Student: How does a nanobody grip a site where greasy side chains lie among charged ones and exposed backbone?

Tutor: It has to bury nonpolar surface without stranding polar groups. The target here is a HigA family addiction module antitoxin from Thalassospira. Structures and outcomes alike are computed from modelled interfaces, not measured.

Student: The target sequence is: MSMTARKPVSVGEMLVTEFMEPMELIQTALAEAMGVPRKHVNELCNNRRRITAETATVLARVFGNSAEFWINIQARNVLNSRLSSSANA

The starting nanobody, numbered sequentially rather than by an antibody scheme, is: EVQLVESGGGQVETGGSLRLSCQASGSTSPINVTAWFRQRPGKEREFVATIFSLVDYITYGSSVKGRFTISRDNAKSTVYLQMNSLKPEDTAVYYCYARNRDGSSWGQGTQVTVSS

In silico complex, binder last:
Amino acid sequence: MSMTARKPVSVGEMLVTEFMEPMELIQTALAEAMGVPRKHVNELCNNRRRITAETATVLARVFGNSAEFWINIQARNVLNSRLSSSANA
Amino acid sequence: EVQLVESGGGQVETGGSLRLSCQASGSTSPINVTAWFRQRPGKEREFVATIFSLVDYITYGSSVKGRFTISRDNAKSTVYLQMNSLKPEDTAVYYCYARNRDGSSWGQGTQVTVSS
């Protein structure tokens, strides 16, 4: 049973903990595999860059999953952030 | 639904070589990532090597770099791990891992034992 009290995994957290770390894939190596600047990868890992359809496609190509996988992670995080940060306007 | 069958494990002396094979079947989608992991007695599973087939990129764990080589034969749906200059610390169960668009699978593992 998963720990349901935690926030949805961010794109950066998923990328680092579930894909990069298990394969000892450092940011420079991922940037090479993706064909993007290292700074781009750093921003993705640290949640400082929103993914586009293009980025999701490239991630899926590297890691062998689908662009929808990455887009859906981001979408769940955006929705959760809105719900968690709801304020009286 | 991808089925993975490892072979090539066995016993070898320090300094010897073995070649592991991982043959994939049952997939309706191309295998896009294949990797080898290993688990030493009493240790967590650790990374050995990956081939990222769609981008033609290969990575190795720091403990095996320069001694192990991963390669692929697309016609046979098989990935190999050539292990040279083997050491006692390479003794482990070696697992094949593969991913396609629909998911990932693990093989059942093959034992490699390197004697002193």

Each round edits the best design so far, and only improvements carry forward. Round one makes p.Leu54Ile in CDR2 and p.Asn100Gly in CDR3. Leu54 rests against target Arg61, while Asn100 grazes target Gly64. What happens?

Tutor: Computed binding goes down sharply, and no reliable pose emerges. Isoleucine's branching or glycine's flexibility might disturb a loop, but their effects cannot be separated.

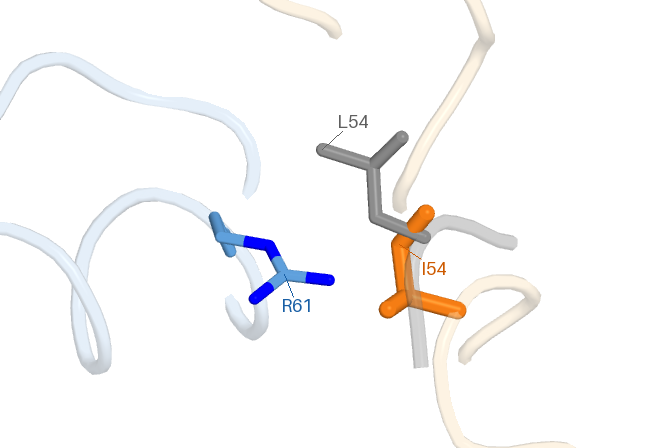
Position 54 in p.Leu54Ile beside target Arg61, with the old side chain gray, the new one orange and target residues blue. Only one of the repeated predictions is pictured each time, with dashes for its possible hydrogen bonds; the discussion ignores those that don't recur across predictions.

Student: Round two is p.Tyr57Leu in CDR2. The tyrosine lies against target Ala29, Glu32 and Ala33, hydrogen bonding to Glu32.

Tutor: The modelled interface improves, and Leu57 is kept. It only brushes target Leu25, Ala29 and Ala33, but binder Val55 now reaches Ala33, and framework Phe37 meets target Met23. A smaller side chain may let its neighbours settle, outweighing the lost hydrogen bond.

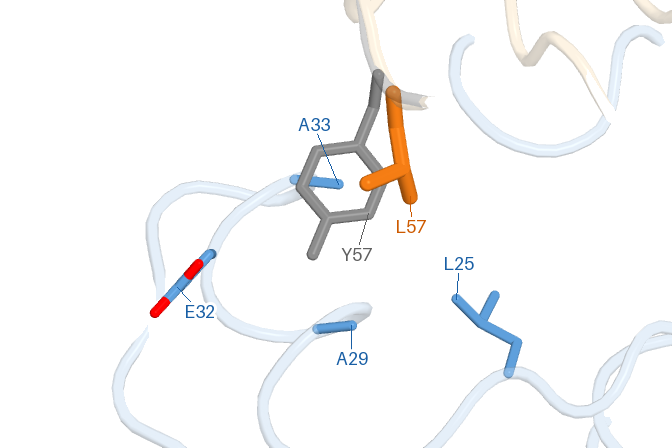
The p.Tyr57Leu swap with target Leu25, Ala29, Glu32 and Ala33.

Student: What about p.Val55Thr in round three? This CDR2 valine touches target Ala33 and Val62.

Tutor: The design is predicted to bind far more weakly, with no dependable pose. Threonine has nearly valine's shape, so the likely cost is putting a hydroxyl against nonpolar surface.

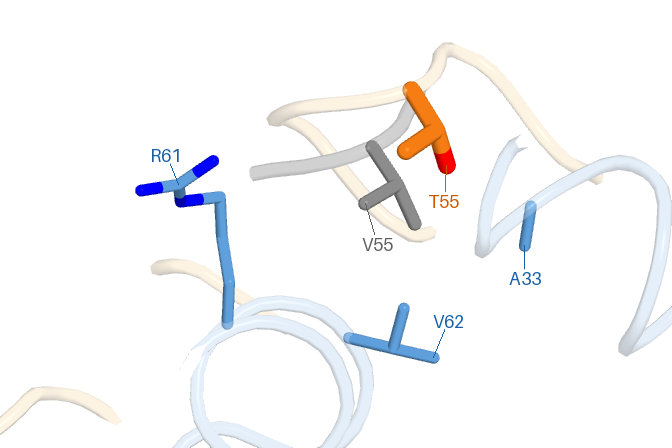
The p.Val55Thr swap with target Ala33, Arg61 and Val62.

Student: Round four pairs p.Thr34Met in CDR1 with p.Leu54Pro. Thr34 has no consistent target contact; Leu54 leans on target Arg61 and shares a backbone hydrogen bond with it.

Tutor: The pair underperforms badly in silico. Met34 finds no steady partner, and Pro54 only grazes Arg61, without the hydrogen bond. Proline lacks a backbone NH, which could matter, though either swap may contribute.

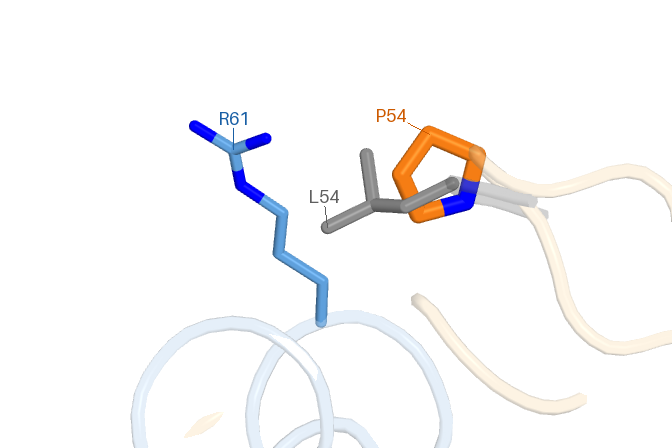
The p.Leu54Pro swap beside target Arg61.

Student: Round five brings p.Phe52Tyr in CDR2 and p.Arg101Ile. Phe52 sits against target Met23, Val62 and Phe63, and CDR3's Arg101 now just skims target Gly64.

Tutor: Computed binding goes up, and both swaps carry forward. Tyr52 retains Val62 and Phe63, while Ile101 settles against target Asn65 and Ser66. Binder Val33 reaches target Met23, and binder Thr59 hydrogen bonds to that methionine's backbone. Compact isoleucine may suit the target loop better than flexible arginine, but neither swap earns the credit alone.

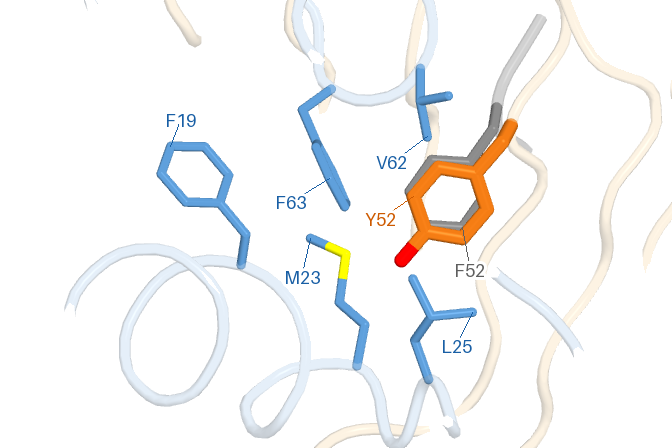
The p.Phe52Tyr swap with target Phe19, Met23, Leu25, Val62 and Phe63.

Student: Round six is p.Leu54Pro by itself, where leucine still has its packing and backbone hydrogen bond with target Arg61.

Tutor: The modelled interface deteriorates. Proline barely reaches Arg61, the hydrogen bond disappears, and binder Val55 loses target Val62. With the swap isolated, proline itself looks costly, perhaps by reshaping the loop.

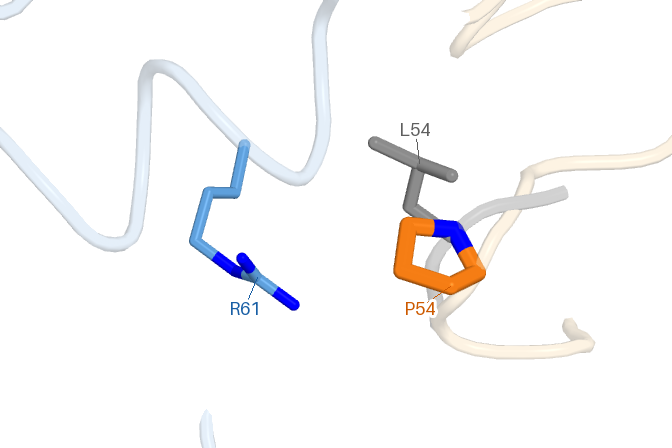
Position 54 in p.Leu54Pro, with target Arg61.

Student: And round seven, p.Ser53Leu? That CDR2 serine has no lasting contact with the target.

Tutor: Computed binding is essentially unchanged, so serine stays. Leucine finds no partner either, and binder Val33 loses target Met23. Extra hydrophobic surface presumably offers little with nothing to cover.

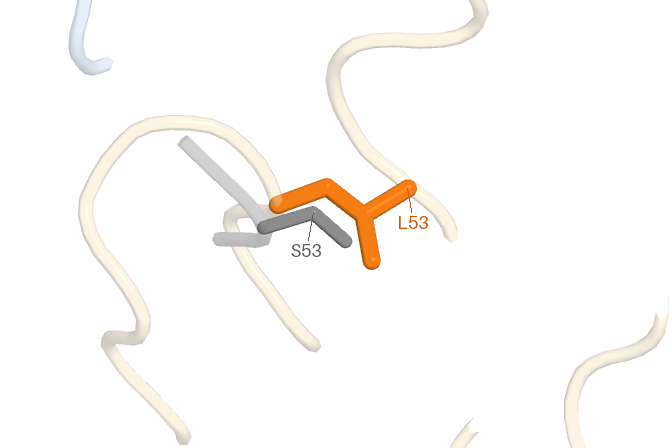
The p.Ser53Leu swap, with no target residue close enough to draw.

Student: Round eight combines p.Leu54Pro with p.Ser104Glu. Leu54 holds target Arg61 as before; Ser104, in CDR3, has no stable target contact.

Tutor: This underperforms the best design so far in silico. Glu104 gains no partner. Pro54 does lie against Arg61 here, but without the hydrogen bond, suggesting that contact alone is not enough.

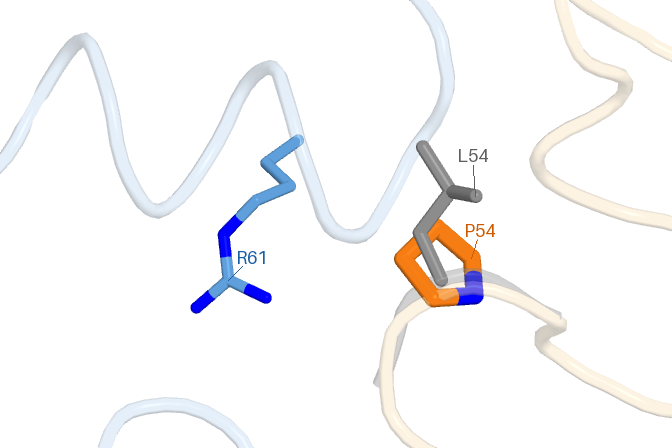
Target Arg61 beside the p.Leu54Pro swap.

Student: Round nine makes p.Tyr52Trp and p.Val55Leu. Tyr52 covers target Val62 and Phe63, and Val55 touches target Ala33 and Val62.

Tutor: Predicted binding falls steeply, and the pose becomes uncertain. Both replacements are larger, so crowding around Val62 is plausible, though there are no trustworthy contacts to confirm it.

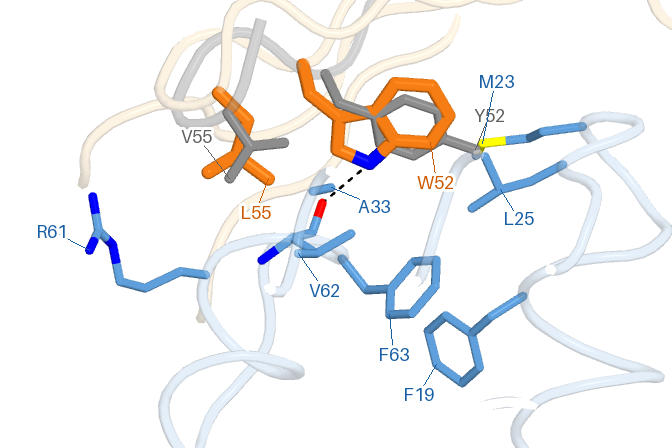
The p.Tyr52Trp and p.Val55Leu swaps with target Phe19, Met23, Leu25, Ala33, Arg61, Val62 and Phe63.

Student: In round ten, p.Arg99Tyr replaces a CDR3 arginine resting on target Gly64. How does it fare?

Tutor: The modelled interface deteriorates greatly. Yet Tyr99 meets target Phe19 and Phe63 and hydrogen bonds to the Phe63 backbone, while binder Ile101 gains a backbone hydrogen bond with Gly64. These contacts do not explain the drop; a busier interface need not be a better one.

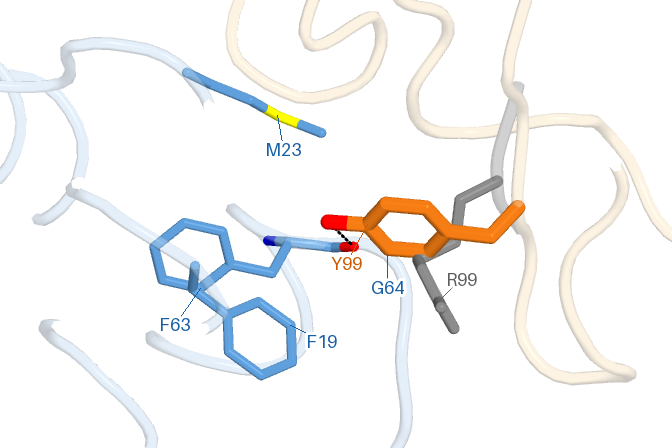
The p.Arg99Tyr swap with target Phe19, Met23, Phe63 and Gly64.

Student: Round eleven is p.Asn32Phe in CDR1. The asparagine touches target Gly64 and hydrogen bonds to the backbone of target Arg61.

Tutor: This variant is predicted to bind much more weakly. Phe32 keeps the Gly64 contact, but its ring cannot supply that hydrogen bond, probably leaving a target backbone group unsatisfied.

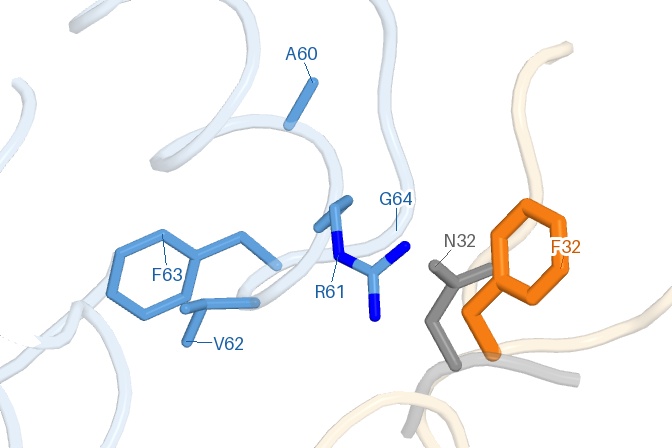
The p.Asn32Phe swap with target Ala60, Arg61, Val62, Phe63 and Gly64.

Student: Round twelve has p.Tyr52Ile and p.Val55Ile, replacing the tyrosine on target Val62 and Phe63 and the valine on target Ala33 and Val62.

Tutor: Computed binding goes far down, with no convincing pose. Losing the ring at 52 or adding bulk at 55 could be responsible. Being hydrophobic is apparently insufficient without the matching shape.

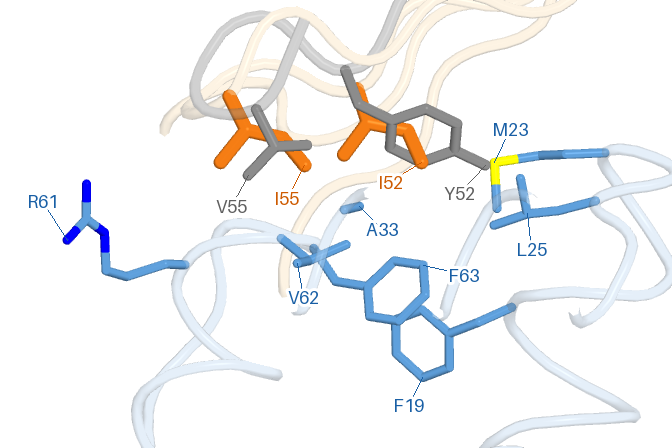
The p.Tyr52Ile and p.Val55Ile swaps with target Phe19, Met23, Leu25, Ala33, Arg61, Val62 and Phe63.

Student: Round thirteen joins p.Ser53Leu and p.Leu54Pro. Ser53 lacks a steady partner, and Leu54 packs and hydrogen bonds with target Arg61.

Tutor: The design underperforms by a wide margin in silico. Leu53 remains unengaged, and Pro54 touches Arg61 without the hydrogen bond. The drop exceeds proline's alone, so the adjacent swaps may strain the loop together; the contacts don't account for the difference.

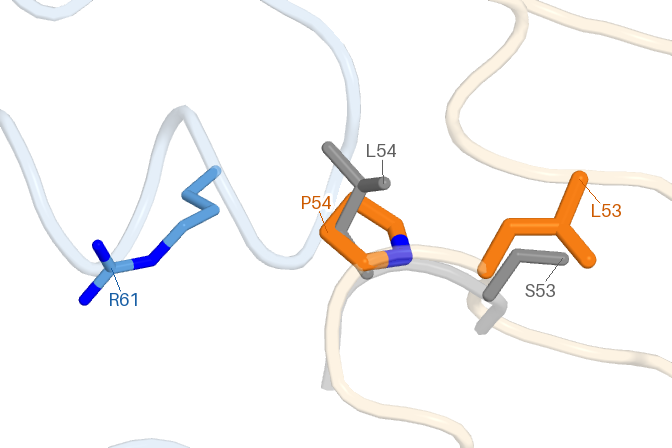
The p.Ser53Leu and p.Leu54Pro swaps with target Arg61.

Student: Round fourteen applies p.Thr34Met and p.Leu54Pro to the design carrying Tyr52 and Ile101. Thr34 still has no regular target contact, and Leu54 still holds target Arg61.

Tutor: Computed binding goes down, though less than with this pair earlier. Met34 stays unengaged. Pro54 contacts Arg61 but loses the hydrogen bond, and binder Val55 leaves target Val62. Proline alone could explain this.

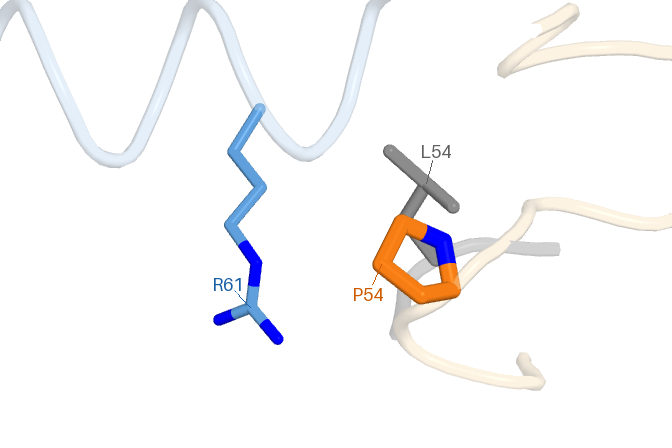
The p.Leu54Pro swap next to target Arg61.

Student: Round fifteen makes p.Leu57Phe and p.Ile101Asn. Leu57 now nestles against target Leu25, Ala29 and Ala33, and Ile101 against target Asn65 and Ser66.

Tutor: The modelled interface deteriorates severely. Phe57 touches target Ala29, Glu32 and Ala33, much as tyrosine did, while Asn101 merely skims target Gly64. Binder Val55 loses Ala33, and binder Val33 and Thr59 lose their hold on target Met23. A ring at 57 may displace its neighbours, but the weaker contact at 101 could also matter.

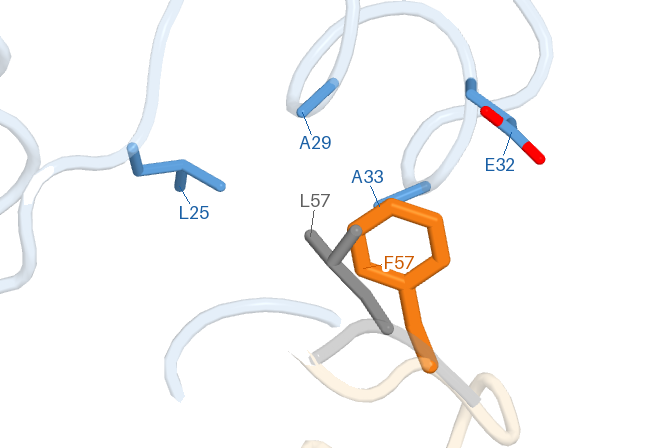
The p.Leu57Phe swap with target Leu25, Ala29, Glu32 and Ala33.

Student: Round sixteen is p.Tyr52Phe with p.Tyr97His. Tyr52 lies on target Val62 and Phe63, and CDR3's Tyr97 on target Met23.

Tutor: The pair is predicted to bind far more weakly. Phe52 touches target Met23, Leu25, Val62 and Phe63, but His97 makes no steady contact, and binder Val33 and Phe37 also lose Met23. Uncovering that methionine is a plausible cause, although neither swap is isolated.

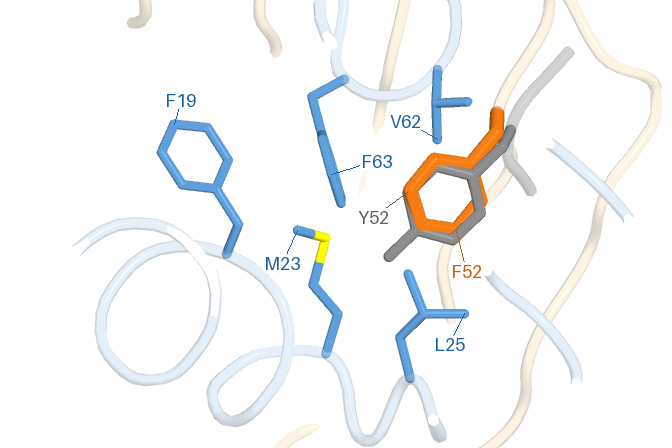
The p.Tyr52Phe swap with target Phe19, Met23, Leu25, Val62 and Phe63.

Student: Which design is best overall?

Tutor: The round five design, carrying p.Phe52Tyr, p.Tyr57Leu and p.Arg101Ile. It far outperforms the start in silico, with a confidently modelled interface. Its sequence is: EVQLVESGGGQVETGGSLRLSCQASGSTSPINVTAWFRQRPGKEREFVATIYSLVDLITYGSSVKGRFTISRDNAKSTVYLQMNSLKPEDTAVYYCYARNIDGSSWGQGTQVTVSS

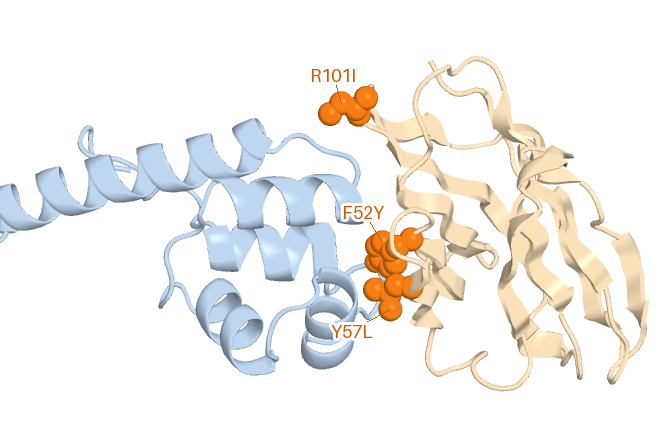
The final complex, target pale blue and binder pale orange, with side chains that differ from the start as orange spheres.

Student: So what does this target want from a binder?

Tutor: The predictions favor nonpolar cover for target Met23, supplied by binder Val33, Phe37, Phe47, Thr50 and Tyr97. They favor an aromatic ring at binder position 52 over target Val62 and Phe63, a small nonpolar valine at 55, and leucine at 57 against the target's Leu25 and helical alanines. In CDR3 they favor keeping Arg99 by target Gly64 and, less certainly, isoleucine at 101 by target Asn65 and Ser66.

They also favor preserving the hydrogen bonds from binder Asn32 and Leu54 to target Arg61, from Thr59 to target Met23, and from Ser62 to target Glu24. They disfavor proline at 54, threonine at 55, phenylalanine at 32, tyrosine at 57 or 99, and enlarging 52 and 55 together.